The target is a DUF86 domain-containing protein.

Target sequence: MTASRDDRLRRRLRDLQRFADDAAYTVELGAAAYLEDSSYGRVLRNNGRHIVVQVATVVEKLPPEFKAEYPDVDWVAIGRMRNLIAHHYDNVDDRLVFAALQRRIPALIERLFRDNGAS

Starting nanobody, numbered sequentially along the chain: QVQLQESGGGLVQPGGSLRLSCAASGFTFSDYPMSWVRQAPGEGREWVSYINAGGDVEYYADSVKGRFTIARDNVKNTLYLLMDSLKSDDTAVYYCARDPMGWVGGSDVDGLDVWGQGTQVTVSS

Structure prediction before any mutation:
């Protein structure tokens, strides 16, 4: 991996950590507020969907050789979720999006940062 | 209509083996990661195992690692759980469940969107 590729990878990993922080904050506002039939709930749900799209977009840009180091991550499945949100937003189950913010994104970040360290 | 139907449960002695099956219908099975989840009497749901859509990535809870094997047949639209060296602690209702996200396997039971009705596994002498 070249020096410029290392810089790009570090930038991608920092972006993922920032999105995980956004996910954690969203979860702290609570599932009840997130799922509420209200303007406030819609803002939170739009935010949550966007966070998932942001994570998946950055993941798509990660080098294949980096991904190969993490065979326990289902990289293909992450792309599928982004495509569902981007192309079929009327069919998105927001309870599943909230679960992703609460558990899936943090688990991914912890797995990736265990070996690489956050910066 | 999306459906999952488990079978193969039963009564078995400690140290015994069982094979659970899960028949999927109403969706493209080969597009979805799948999980097995179990629930013992009076307890919460415990994630057991995960397999990705292609069948080449598998994960297991520490409590079953080395004893259980998850497998899938994408031609027959069937998920399997091969259970060896069964213990009394394995007594539970076993569910198969569809995972619409996949990402990193593990304990995200709340993220599973389609569930079967379950099959009882009882391990007793």
């Amino acid at each position: 991996m070249t020096a410029s590729r290392d810089d790009r990878l570090r930038r991608r990993l920092r972006d993922l950590q920032r999105f995980a922080d956004d996910a954690a904050y969203t979860v702290e506002l609570g599932a009840a507020a997130y799922l509420e039939d209200s303007s406030y709930g819609r803002v939170l749900r739009n935010n949550g969907r966007h966070i998932v799209v942001q994570v998946a977009t950055v993941v798509e840009k990660l080098p294949p050789e980096f991904k190969a180091e993490y065979p326990d991550v289902d990289w293909v499945a992450i792309g599928r979720m982004r495509n569902l949100i981007a192309h079929h937003y009327d069919n998105v189950d927001d309870r599943l999006v909230f679960a992703a913010l609460q558990r899936r994104i943090p688990a991914l970040i912890e797995r990736l940062f265990r070996d690489n360290g956050a910066s | 209509q999306v459906q999952l139907q488990e079978s193969g449960g039963g009564l078995v002695q400690p140290g015994g083996s069982l094979r659970l099956s899960c028949a999927a219908s109403g969706f493209t099975f080969s597009d979805y990661p799948m999980s097995w989840v179990r629930q013992a009497p009076g307890e919460g749901r415990e994630w057991v195992s995960y397999i990705n859509a292609g069948g080449d990535v598998e994960y297991y809870a520490d409590s079953v690692k080395g004893r259980f094997t998850i497998a899938r047949d994408n031609v027959k639209n069937t998920l399997y759980l091969l259970m060896d060296s069964l213990k009394s602690d394995d007594t539970a209702v076993y569910y198969c469940a569809r995972d619409p996200m996949g990402w990193v396997g593990g304990s995200d039971v709340d993220g599973l969107d389609v569930w079967g009705q379950g099959t009882q596994v009882t391990v007793s002498s």

All structures and binding effects described here are computed predictions, and none is an experimental measurement.

Consider Ser30Gln, in the binder's CDR1. Relative to the running best, which is the starting design, predicted affinity for the target is neither raised nor lowered. The replacement trades a short hydroxyl side chain for a longer amide that can reach more distant hydrogen-bond partners. Neither version can be placed on the target with confidence, however, so there is no telling whether that reach meets anything. Ser30 stays.

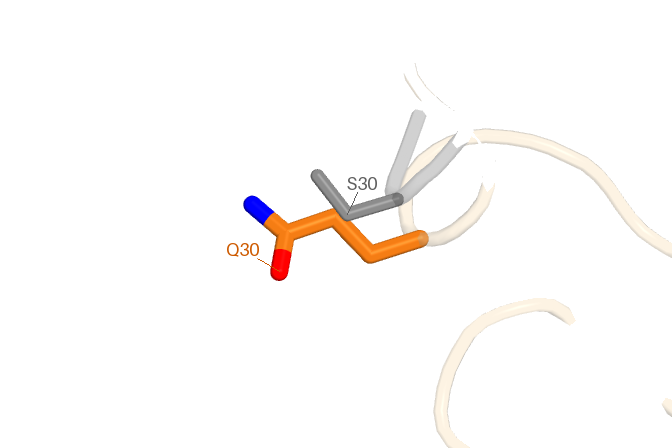
Ser30Gln, with the old side chain in gray and the new one in orange; target residues are blue in these close-ups, though here none is near enough to draw. Here and below, any dashes link polar atoms that lie close in one sampled model; some don't hold up in repeat predictions, and the text doesn't count them.

Judged against the running best, Trp103Asp in CDR3 confers diminished predicted binding. A large aromatic ring gives way to a small, charged group that is costly to remove from water. That cost could be the trouble, but the binding mode is uncertain both before and after, and no particular contact can be blamed. The replacement is dropped.

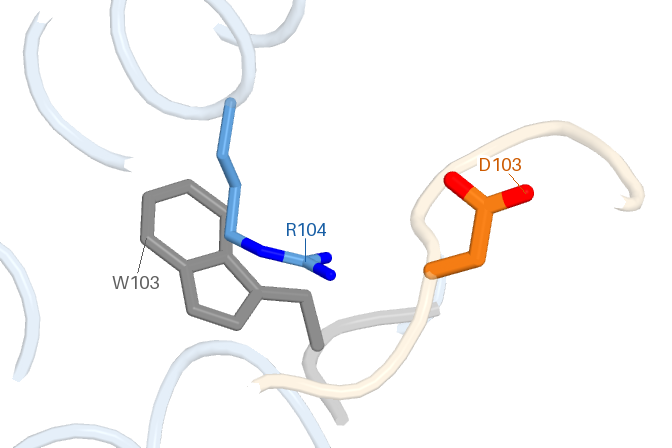
Trp103Asp beside target Arg104, with the old binder laid onto the new pose.

Engineered into the running best, the Met101Trp replacement in CDR3 preserves modelled binding at about the same level. Both side chains are hydrophobic, methionine slim and flexible, tryptophan broad and rigid. With no dependable pose for either, the most one can say is that extra bulk brings no evident advantage in this background. The binder keeps Met101.

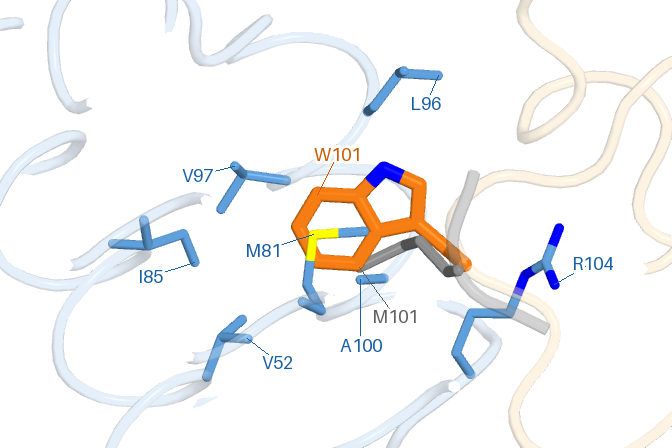
Met101Trp among target residues Val52, Met81, Ile85, Leu96, Val97, Ala100 and Arg104.

The next step is Asp108Glu, also in CDR3; relative to the running best, predicted binding deteriorates. The negative charge is retained but sits one methylene farther from the backbone, which suggests that length or flexibility matters at this position as well as charge. Neither complex is defined well enough to tie that to a contact. Asp108 is retained.

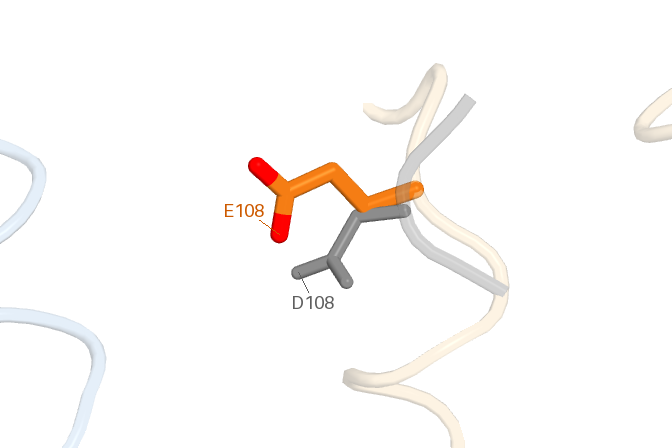
Asp108Glu, with the old binder laid onto the new pose and no target residue close enough to show.

Consider Gly111Gln, farther along CDR3. Relative to the running best, the binder's computed affinity is lowered. Glycine can adopt backbone angles that other residues find strained, and it takes up almost no room, so glutamine might disturb the shape of the loop. This is an inference from general chemistry, since the docking is unreliable with either residue. Gly111 remains.

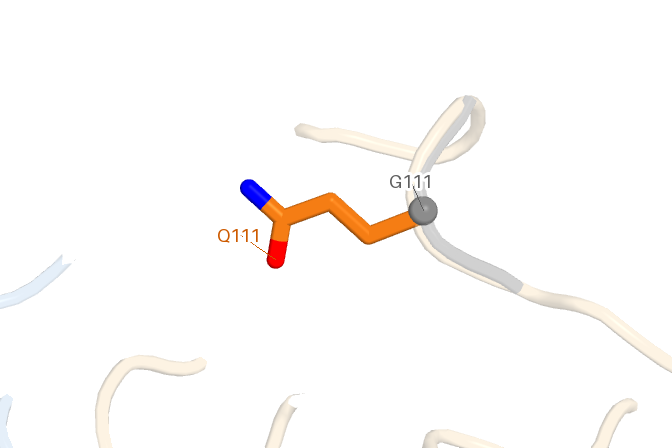
Gly111Gln, with the old binder superimposed on the new pose and no target residue within drawing range.

Judged against the running best, Ser30Gly in CDR1 confers no appreciable change in predicted binding. This step removes the side chain and frees the backbone, and the nanobody still has no settled position on the target. Serine, glutamine and glycine all rank about alike, so binder position 30 seems fairly indifferent to side-chain size in this background. Serine is left in place.

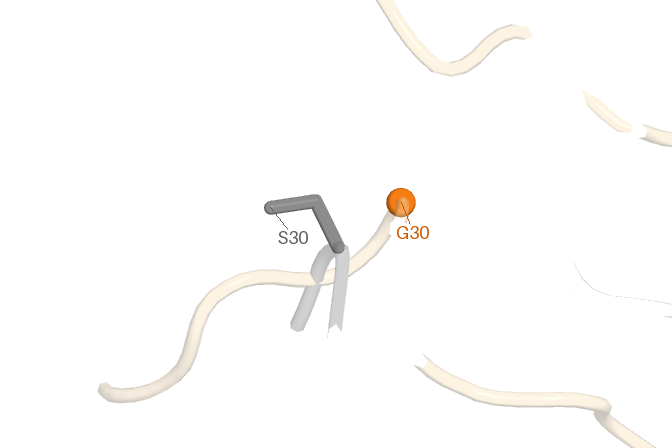
Ser30Gly, with no target residue near enough to appear.

Engineered into the running best, Tyr32Thr in CDR1 is predicted to loosen binding. Threonine keeps a hydroxyl group, but it lacks the aromatic ring and branches right next to the backbone. A tyrosine here often helps to brace neighbouring loops in antibody domains, and losing that support is one possible reading. There are no trustworthy contacts to check it against. Tyr32 is kept.

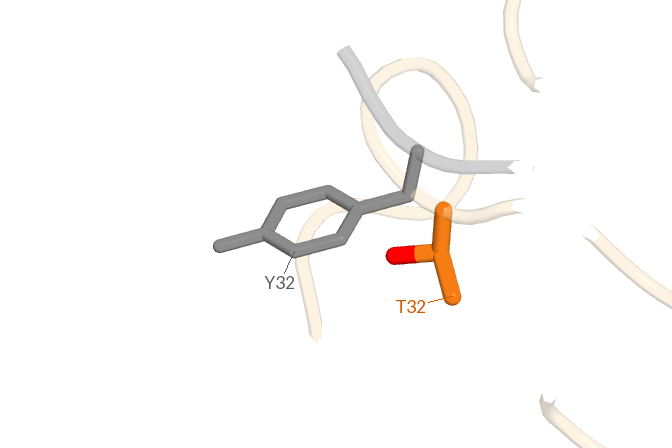
Tyr32Thr, with no target residue close enough to be drawn.

Next comes Gly102Ala in CDR3; relative to the running best, modelled binding deteriorates. Only a methyl group is added, so the penalty may reflect either very little room or a backbone conformation that suits glycine. Both poses are too uncertain to distinguish these explanations. The binder keeps Gly102.

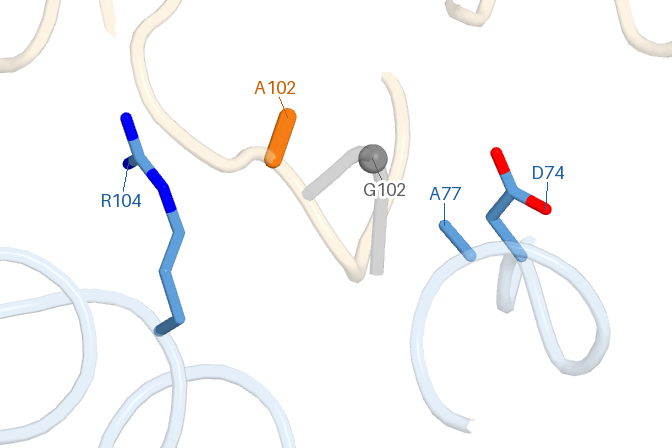
Gly102Ala with target residues Asp74, Ala77 and Arg104.

Consider Asp113Ser, near the end of CDR3. Relative to the running best, expected affinity is lowered. Serine is still polar, but it is shorter and uncharged, which could alter how the base of the loop is held. Contacts offer no explanation, because neither version docks convincingly. The starting design remains the running best.

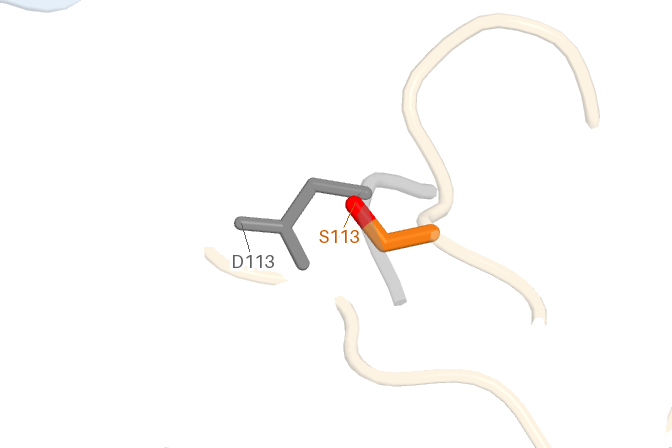
Asp113Ser, with the old binder laid onto the new pose and no target residue near enough to include.

Judged against the running best, Asn52Ser in CDR2 confers greatly improved predicted binding. With asparagine the nanobody has no reliable placement, whereas with serine it takes up a defined one. Binder Ser52 itself only grazes target Asp74, a loop residue, and so light a contact does not explain so large a gain.

A plausible inference is that the smaller side chain lets CDR2 approach this loop where the asparagine amide would be in the way. A residue can matter through the room it leaves for its neighbours, even when it contributes little directly. Ser52 is carried forward in the new running best.

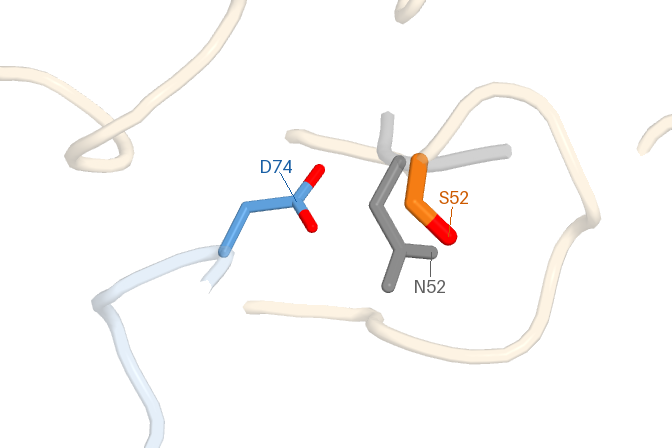
Asn52Ser next to target Asp74.

Engineered into the running best, which now carries Ser52, Gly102Gln in CDR3 loosens predicted binding severely. Before the replacement, the backbone of binder Gly102 forms a hydrogen bond with target Arg104, on a helix. Afterwards the complex can no longer be modelled with confidence.

Glutamine has the same backbone atoms to offer, so the likely problem is that its side chain crowds the site or forces those atoms into a different orientation. Alanine also ranks below glycine, in the starting background, and both results fit a position with little tolerance for a side chain. Gly102 stays.

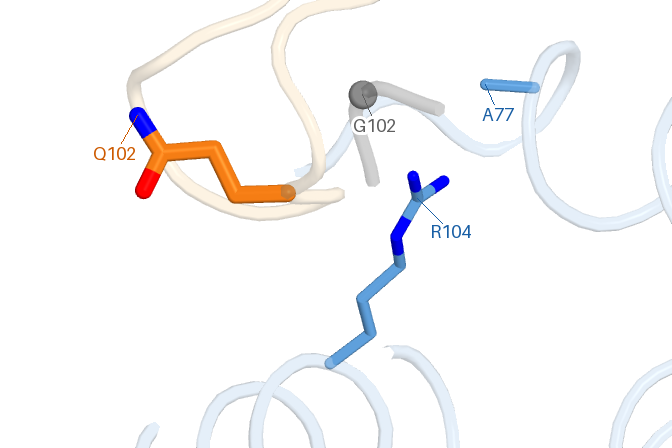
Gly102Gln with target residues Ala77 and Arg104.

The next step is Trp103Gly in CDR3; relative to the running best, predicted binding improves. Binder Trp103 lies against a mostly hydrophobic patch made of target Val52, Val55, Ala77, Ile78, Met81, Arg104, Ile105 and Leu108, and it shares a backbone-to-backbone hydrogen bond with target Asp74. Glycine gives up nearly all of this and only brushes target Asp74 and Arg104.

New contacts appear elsewhere, though. Binder Tyr59 in CDR2 gains hydrogen bonds to the backbone of target Asp72 and Asp74, and binder Val104 comes to rest against target Val73. Removing the ring may let the nanobody seat itself better along that target loop. Since aspartate at this position ranks below tryptophan in the starting background, smaller size may not be the whole story: glycine's flexibility or lack of charge could matter too. Gly103 joins Ser52 in the running best.

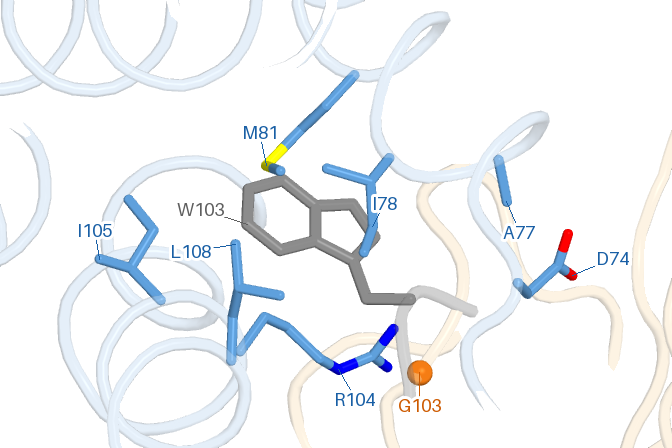
Trp103Gly with target residues Asp74, Ala77, Ile78, Met81, Arg104, Ile105 and Leu108.

Consider Val57Ile in CDR2. Relative to the running best, the modelled affinity of this binder is raised. Valine sits against target Asp74, and isoleucine does the same, so the contact partners alone do not account for the difference. Isoleucine keeps valine's branching near the backbone and adds one carbon, which may give a snugger fit against the target loop without changing the local shape of CDR2. Ile57 is carried forward with Ser52 and Gly103.

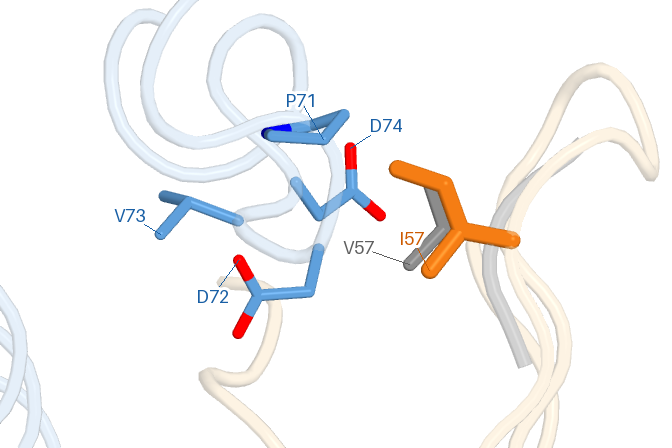
Val57Ile alongside target residues Pro71, Asp72, Val73 and Asp74.

Judged against the running best, Ser107Val in CDR3 confers essentially no change in computed binding. Binder Ser107 makes a hydrogen bond to target Arg104, while valine, which has no hydroxyl, simply leans against the same arginine. Elsewhere, binder Asp31 gains a salt bridge with target Arg80 and binder Asp108 gains a backbone hydrogen bond to target Arg104, but binder Val104 loses its contact with target Ala107. The gains and losses appear to cancel, and Ser107 is retained.

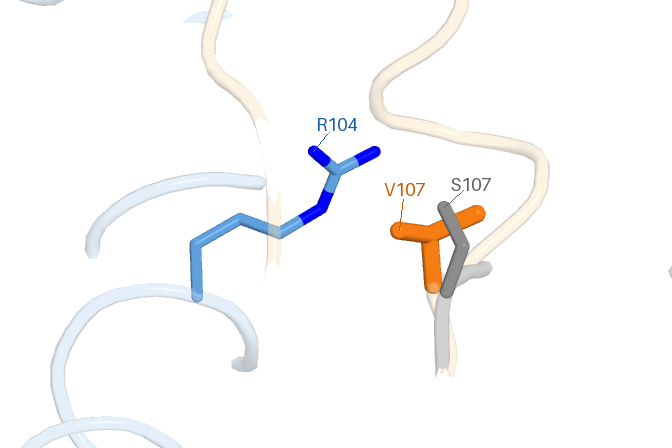
Ser107Val beside target Arg104.

Engineered into the running best, Asp99Ser at the start of CDR3 is predicted to loosen binding drastically. Binder Asp99 forms a salt bridge with target Arg104. Serine has neither the negative charge nor the reach of that carboxylate, and the variant has no dependable pose. The natural inference is that this charge pair helps to anchor CDR3 on the target, although the aspartate may also support the loop's own shape. Asp99 stays.

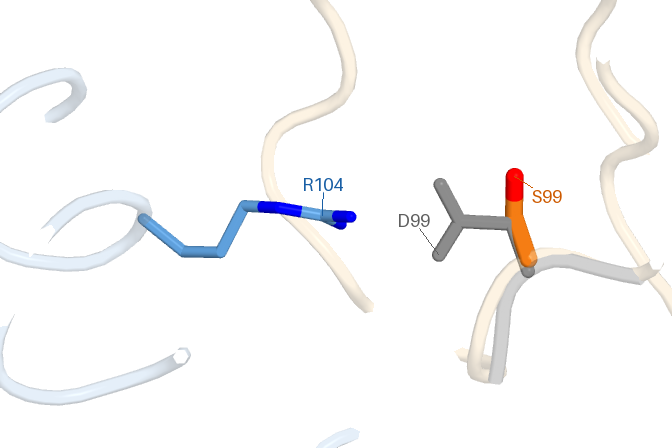
Asp99Ser and target Arg104, with the variant laid onto the earlier design's pose.

The best design in the series is Asn52Ser + Val57Ile + Trp103Gly. Its predicted binding ranks far above that of the start, and its interface is modelled with confidence.

Final sequence: QVQLQESGGGLVQPGGSLRLSCAASGFTFSDYPMSWVRQAPGEGREWVSYISAGGDIEYYADSVKGRFTIARDNVKNTLYLLMDSLKSDDTAVYYCARDPMGGVGGSDVDGLDVWGQGTQVTVSS

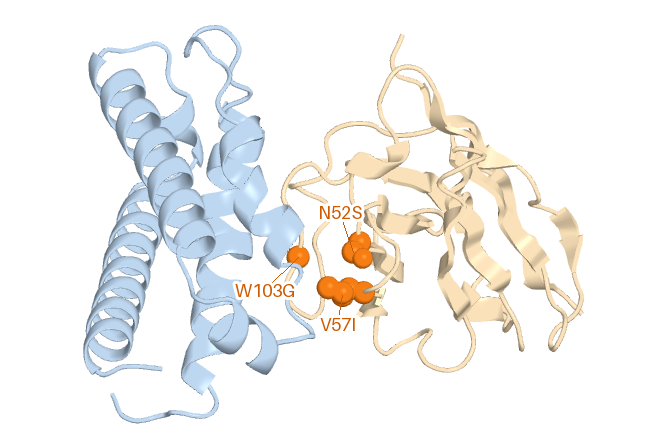
The whole final complex, with the target in pale blue, the binder in pale orange and the changes Asn52Ser, Val57Ile and Trp103Gly as orange spheres.

What the predictions favor against this target is, first, an acidic and polar CDR3 arranged around the target's helical Arg103 and Arg104. In the final model, target Arg104 forms salt bridges with binder Asp99 and Asp108, and hydrogen bonds with binder Ser107 and the backbone of Gly102. Target Arg103 pairs with binder Asp110 and also lies against binder Asp108. The case is strongest for aspartate at binder position 99 and glycine at 102. Aspartate also outranks glutamate at 108, though only the starting background tests this, while 107 accepts either serine or valine.

Second, the favored design meets the nonpolar parts of the target helices with nonpolar side chains. Binder Met101 contacts target Leu84, Leu96, Ala100 and Arg104, and binder Val104 contacts target Val73, Ala107, Leu108 and Arg111. Binder Pro100 and Pro33 rest on target Leu84 and Ala77, respectively. Alongside these, binder Asp113 touches target Leu96, and the backbone of binder Asp31 hydrogen-bonds to target Arg80. No step isolates the worth of these contacts in the final pose.

Third, the predictions favor a CDR2 that fits closely against the target loop from Pro71 to Asp74. That means a small serine at binder position 52, isoleucine at 57, and tyrosines at 50 and 59, which hydrogen-bond to target Asp74 and the backbone of target Asp72, respectively. At binder position 103 in CDR3, glycine is preferred to tryptophan despite all the surface the ring covers.

The choices to avoid in the binder, according to the predictions, are above all asparagine at 52, losing the carboxylate at 99 and adding a side chain at 102. Tyr32Thr, Trp103Asp, Asp108Glu, Gly111Gln and Asp113Ser are also disfavored, although those comparisons come without a reliable structure to explain them.